A nanobody against a Nitrospinota anti-sigma factor antagonist

A small alanine sits among lysines and glutamates on a helix of the target, an anti-sigma factor antagonist from a Nitrospinota bacterium. The starting nanobody covers this alanine and hydrogen bonds to its backbone. All structures and binding effects here are computed, not measured, and may be mistaken.

Target sequence: MKCETRKVGNVTIFGIVGDVVFSHLNEIRETIKKEMAEATTNKFLLDLTKVGMIDSAGVGFIVSVYKTVLSNKGSFALINPNEAVESVLQTVGLTRLFKVFESEDEAIKAI

Starting nanobody: EVQLVESGGGVVQPGGSLRLSCVASRIILSDHNVAWYRQTPGNQRDWLATIFASGQLLYADSVKGRFTVSRDNAKNTVYLQMNSLRPEDTALYYCRDLRYDYWGQGTLVTVSS

Folding the sequences together gives this model.
């Protein structure tokens, strides 16, 4: 699993490649934490285009990112989860908590 | 002119403690995210910790459990408490205001072995 960080204007985008599951989270948690902790802007997107599946630890990780962004009065949204990932997010009620977009362009406009 | 001034650095033995201060002038830090960094010669500045305006704290894994950040809004000051210091903690320590991207001049910490 890996995280590729990119910036478009004042928006920081975390592109995750691979499954967001317990055994893989340590590899990206420090990277994303550091980027949020050093950010001079407060708009963040999590790009799930290349994510295959998510477990309960992965859900907890996304929630922790959201809470950090919210504590900094920022904006947070998800991009392009597959059906399995979106179903998990919907089942646990997280689609009511943060927005999910199908494209990066729509997400950037919205936040 | 906006200034951030770090202080509290010095020479300490391994296992010792120091508290660094970051005092701001001409800006109010209470609504700002403030971060601590350190730098050794020939290297880039390494992020250590951030205190968010909300009071939330994030720490680099390398210092978690040993370093603590706090804020005193009445004194317009952010602190870095450093415990269980090791020789590898020897560095120039900086604070950074993330709202406006200002840096202090640094305070030197030497942990002699």
């Amino acid at each position: 699993m890996k995280c590729e960080t990119r910036k478009v204007g004042n928006v920081t985008i975390f592109g995750i490649v691979g499954d967001v599951v317990f055994s893989h989270l340590n590899e990206i948690r420090e990277t994303i934490k550091k980027e949020m902790a050093e950010a001079t802007t407060n708009k963040f997107l999590l790009d799930l285009t290349k994510v295959g599946m998510i477990d309960s630890a992965g859900v907890g990780f996304i929630v922790s990112v959201y809470k950090t962004v919210l504590s900094n009065k920022g904006s947070f949204a998800l991009i392009n989860p597959n059906e399995a990932v979106e179903s998990v997010l919907q089942t646990v009620g997280l689609t009511r908590l943060f927005k999910v977009f199908e494209s990066e362009d729509e997400a950037i406009k919205a936040i | 002119e906006v200034q951030l001034v770090e202080s509290g650095g010095g020479v300490v033995q391994p296992g010792g403690s120091l508290r660094l201060s970051c005092v701001a002038s001409r800006i109010i830090l209470s609504d700002h995210n403030v971060a601590w960094y350190r730098q050794t010669p020939g290297n880039q500045r390494d992020w250590l910790a951030t205190i968010f305006a909300s009071g939330q704290l994030l720490y680099a894994d390398s210092v978690k459990g040993r370093f603590t950040v706090s804020r005193d809004n009445a004194k317009n000051t952010v602190y870095l408490q450093m415990n269980s210091l090791r020789p590898e903690d020897t560095a120039l320590y900086y604070c950074r205001d993330l709202r406006y991207d200002y840096w202090g001049q640094g305070t030197l910490v030497t942990v002699s072995s």

Numbering is sequential along each chain, not by an antibody scheme. The alanine is target A37, touched by binder W47, T50 and L58. In the binder's framework, Y37 hydrogen bonds to target E38, and D61 forms a salt bridge with target K33. Each design is compared with its parent, the best design so far, and only improvements are carried forward.

Problem: Is the nanobody predicted to be a worse binder after S54→V in CDR2 and L98→V in CDR3?

Solution: Yes, it is predicted to bind worse. S54 only grazes target S71, whereas V54 rests against N72 and K73. V98, though shorter than leucine, still touches target E38. These contacts do not explain the decline, and either replacement could be responsible.

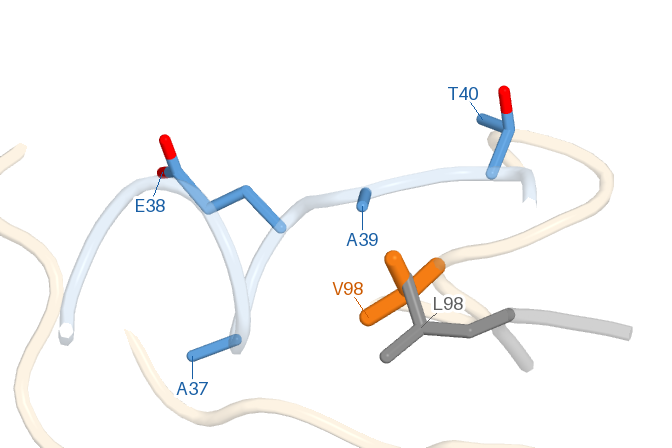
L98→V beside target A37, E38, A39 and T40, with the old side chain gray, the new one orange and target residues blue. These views use one predicted model apiece and draw its polar contacts as dashes; the text goes by what most predictions agree on, which may be fewer bonds.

Problem: What consequence do S30→K in CDR1 and Q56→F in CDR2 have for predicted binding?

Solution: Essentially none, so the parent stays. Neither residue at position 30 holds a steady contact. F56 trades glutamine's hydrogen bonds to target T68 and S71 for packing against both, perhaps an even exchange. Binder L58 also gains target T68, while W47 loses E38.

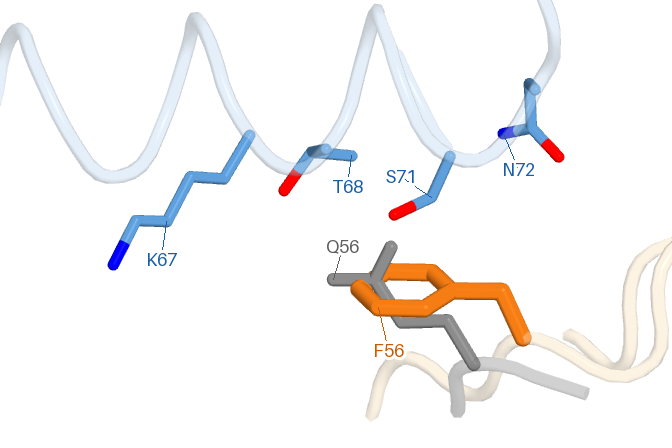
Q56→F beside target K67, T68, S71 and N72.

Problem: Is predicted binding lost with L58→Y and Y59→F in CDR2?

Solution: Yes, it declines sharply. In the parent, L58 lies against target K33 and A37, and the Y59 backbone hydrogen bonds to K33. The nanobody now docks differently, with Y58 on target V88 and T91 and F59 brushing S87. The larger tyrosine may not fit leucine's place, though its effect is not isolated.

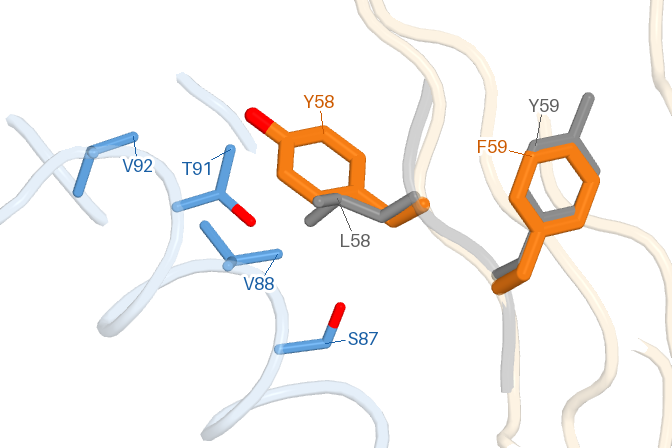
L58→Y and Y59→F beside target S87, V88, T91 and V92, with the parent laid onto the new pose.

Problem: Do Q56→N and Y59→K do anything to predicted binding at all?

Solution: Not really, and neither is kept. The shorter N56 retains the hydrogen bond to target S71 but lets go of T68. K59 preserves the bond to target K33, which uses the binder's backbone and so plausibly tolerates a different side chain.

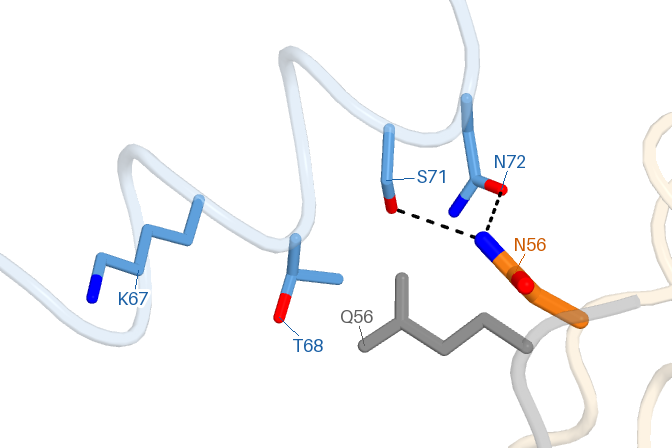
Q56→N beside target K67, T68, S71 and N72.

Problem: Do L58→P and the CDR3 replacement D101→A favor binding or disfavor it?

Solution: They strongly disfavor it in the prediction. The parent's L58 touches target K33 and A37, and its D101 touches T40, but this design cannot be placed reliably. Proline restricts the backbone and might distort CDR2, although D101→A may also contribute.

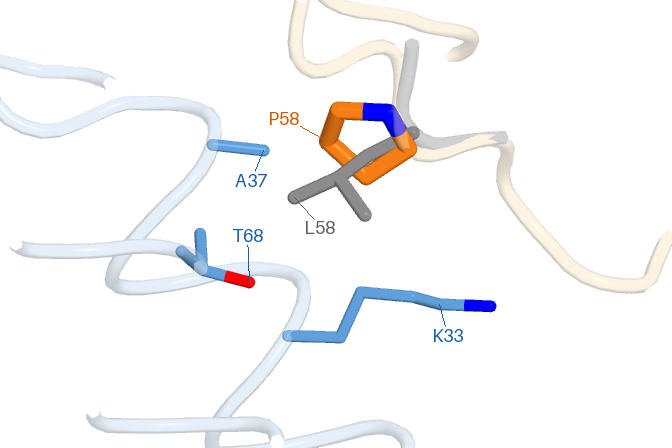
L58→P laid onto the parent's pose, beside target K33, A37 and T68.

Problem: Should we expect T50→W and F52→S, both in CDR2, to boost binding?

Solution: No, expect a steep decline. In the parent, T50 hydrogen bonds to the backbone of target A37 and F52 leans on N72. With the replacements, no convincing complex emerges. Tryptophan lacks threonine's hydroxyl and may crowd the helix, while serine gives up the ring at position 52.

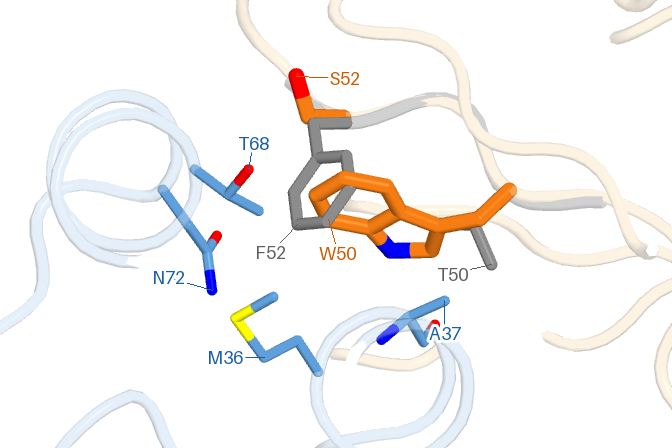
T50→W and F52→S laid onto the parent's pose, beside target M36, A37, T68 and N72.

Problem: Is the nanobody a poorer predicted binder than its parent after T50→W and Q56→H?

Solution: Yes, far poorer. The parent's T50 bonds to target A37 and its Q56 to T68 and S71, whereas this design's placement is uncertain. Since position 56 has tolerated other side chains, the bulky W50 is the likelier cause.

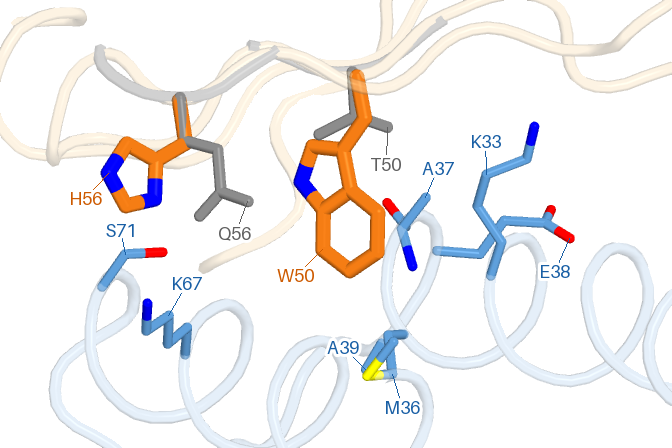
T50→W and Q56→H laid onto the parent's pose, near target K33, A37, E38, K67 and S71.

Problem: What does L98→I do to predicted binding?

Solution: It becomes stronger, and this design is the new parent. L98 touches target E38, while I98 touches both E38 and the loop residue T40. Binder W47 loses its E38 contact. Isoleucine has leaucine's size but branches nearer the backbone, a shape that may better suit the end of this helix.

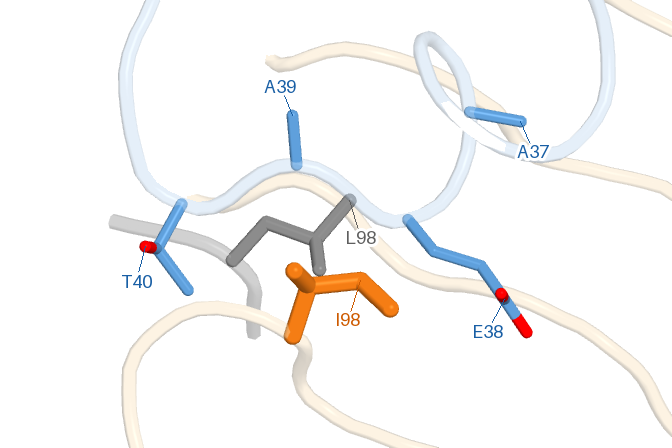
L98→I beside target A37, E38, A39 and T40.

Problem: Does F52→W cost any predicted binding?

Solution: Yes, a great deal. F52 meets target N72, and W52 reaches M36 and T68 as well. However, binder Q56 stops packing against target T68 and swaps a hydrogen bond to N72 for one to S71. The larger ring may be displacing its neighbor, so added contact need not mean better fit.

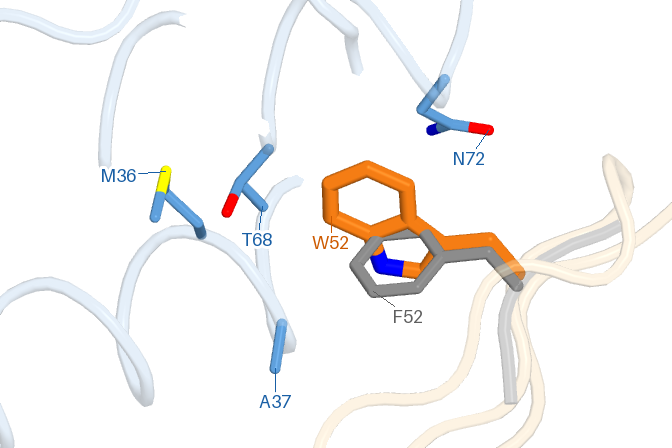
F52→W beside target M36, A37, T68 and N72.

Problem: Does L58→G make any difference to binding?

Solution: Yes, predicted binding weakens greatly. Leucine covers target K33 and A37, and with glycine no dependable arrangement is found. Removing the side chain probably uncovers the alanine's methyl group and the lysine's hydrocarbon stem, and may loosen CDR2.

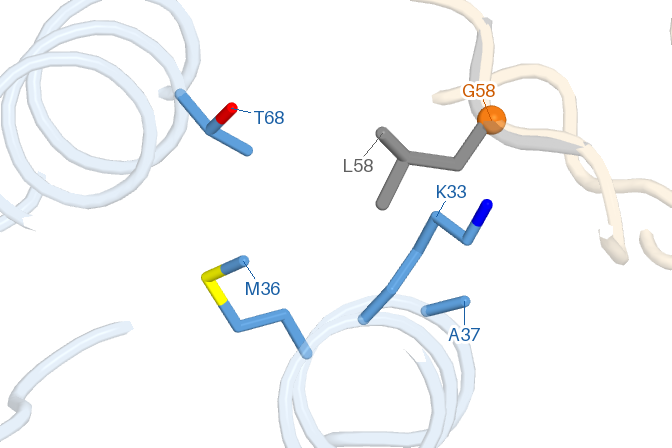
L58→G laid onto the parent's pose, beside target K33, M36, A37 and T68.

Problem: Does I98→Y help or hinder predicted binding?

Solution: It hinders it severely. I98 fits against target E38 and T40, but the tyrosine design has no trustworthy placement. A long aromatic side chain is probably too much for this spot.

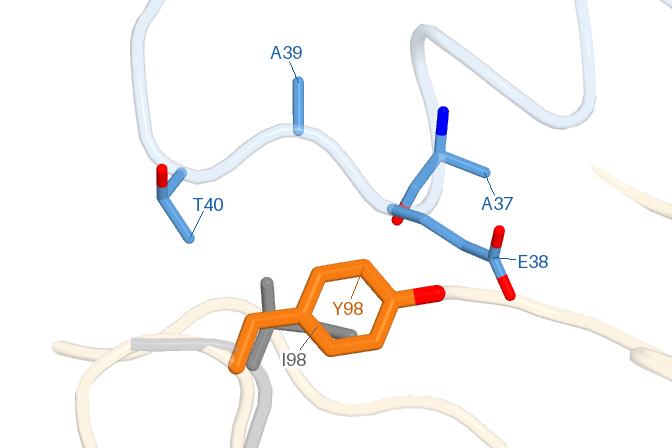
I98→Y laid onto the parent's pose, beside target A37, E38, A39 and T40.

Problem: Should we expect a boost from S54→T and Q56→L?

Solution: Yes, a boost is predicted, and both join I98 in the new parent. T54 keeps the hydrogen bond that S54 makes to target N72 in the outgoing parent, and adds packing there. L56 gives up glutamine's bonds to target T68 and N72 and lies against N72, while binder F52 gains target A37. A snugger fit around N72 may explain the gain, but this comparison cannot divide the credit.

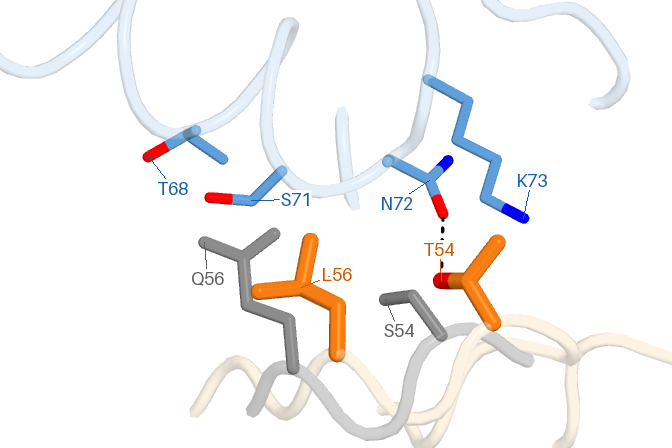
Q56→L and S54→T beside target T68, S71, N72 and K73.

Problem: Is the nanobody expected to bind worse after T54→Y and L56→S?

Solution: Yes, much worse. Y54 spreads over target N72 and K73 but loses threonine's hydrogen bond. S56 bonds to target S71 and N72 in place of leucine's packing on N72. The new bonds apparently do not repay what is lost.

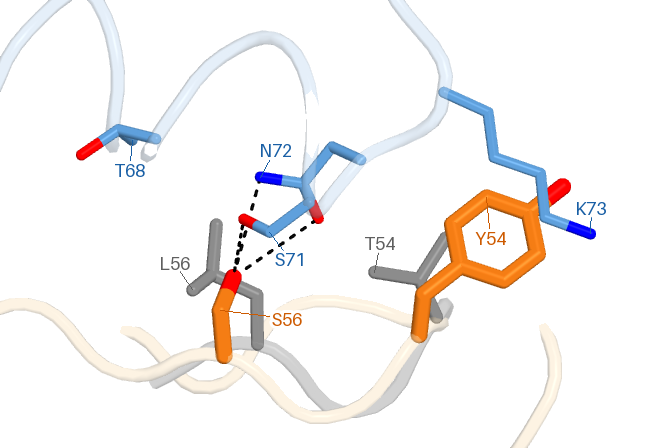
T54→Y and L56→S beside target T68, S71, N72 and K73.

Problem: What consequence does L56→Q have for binding?

Solution: Predicted binding becomes weaker. L56 touches only target N72, whereas Q56 touches T68 too and hydrogen bonds to N72. This reversal isolates a benefit of leucine when T54 is present. One possible reason is that glutamine's amide pays more to shed water than its bond returns.

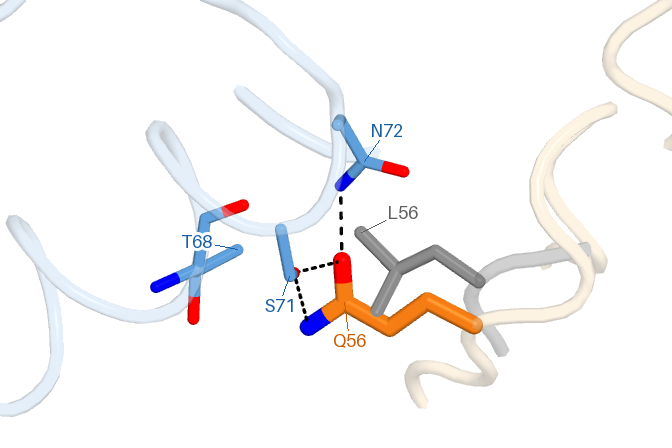
L56→Q beside target T68, S71 and N72.

Problem: Is predicted binding lost with L58→N?

Solution: Yes, it falls steeply. In this parent L58 spans target K33, A37 and T68, but the asparagine design finds no reliable seat. Asparagine is polar and only somewhat smaller, which suggests that this position needs nonpolar surface as well as suitable size.

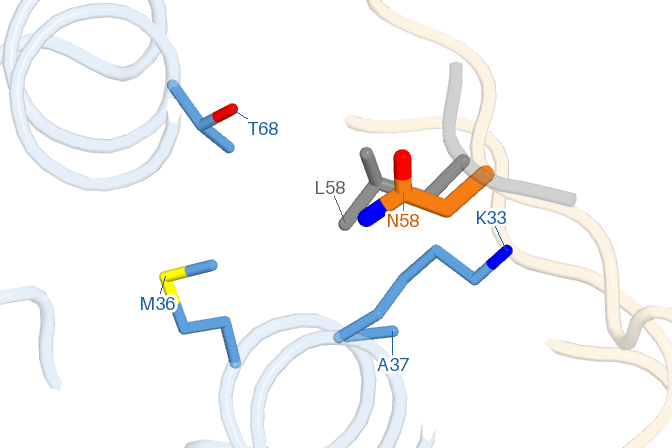
L58→N laid onto the parent's pose, beside target K33, M36, A37 and T68.

Problem: Do T50→V and T54→Y favor or disfavor predicted binding?

Solution: They disfavor it heavily. V50 still touches target A37 but has no hydroxyl for its backbone. Y54 contacts target N72 and K73 without threonine's bond to N72. Nearby, binder L56 shifts from target N72 to T68, L58 loses A37, and F52 gains M36. The lost hydrogen bonds are plausible causes, though neither replacement is tested alone.

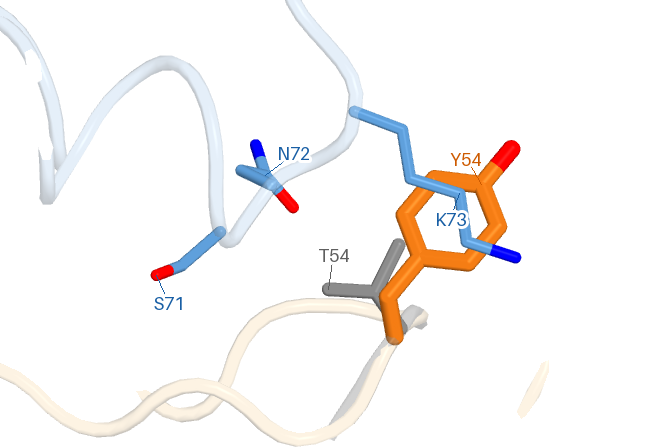
T54→Y beside target S71, N72 and K73.

The best design overall carries S54→T, Q56→L and L98→I and is predicted to bind far better than the start. In its confidently modelled interface, binder R96 forms a salt bridge with target E38, and I98 touches E38 but no longer T40.

Final nanobody: EVQLVESGGGVVQPGGSLRLSCVASRIILSDHNVAWYRQTPGNQRDWLATIFATGLLLYADSVKGRFTVSRDNAKNTVYLQMNSLRPEDTALYYCRDIRYDYWGQGTLVTVSS

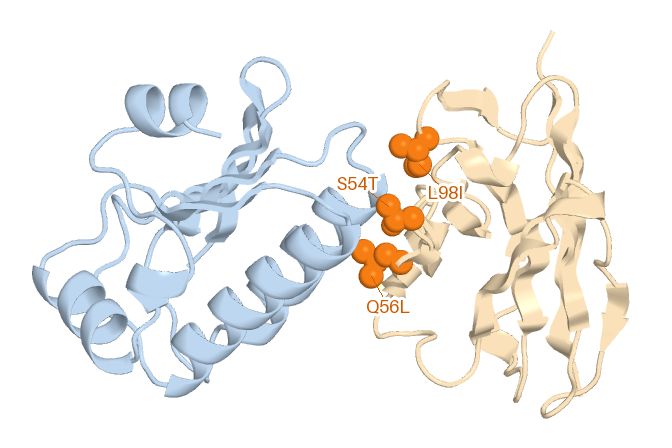
The final complex, with the target pale blue, the binder pale orange and side chains that differ from the start as orange spheres.

The predictions favor a binder that covers target K33 and A37 with leucine at position 58 and reaches the A37 backbone with a small hydroxyl-bearing residue, threonine, at 50. Around target N72 they favor phenylalanine at 52, threonine at 54 and leucine at 56, and beside target E38, isoleucine at 98. Binder Y37, W47, D61 and R96 also carry the interface but remain untested, while position 59 contributes through its backbone.

The predictions argue against tryptophan at 52, tyrosine at 98, and glycine or a polar side chain at 58. Large rings at 50 and 54 also look unfavorable, though that evidence comes only from paired replacements.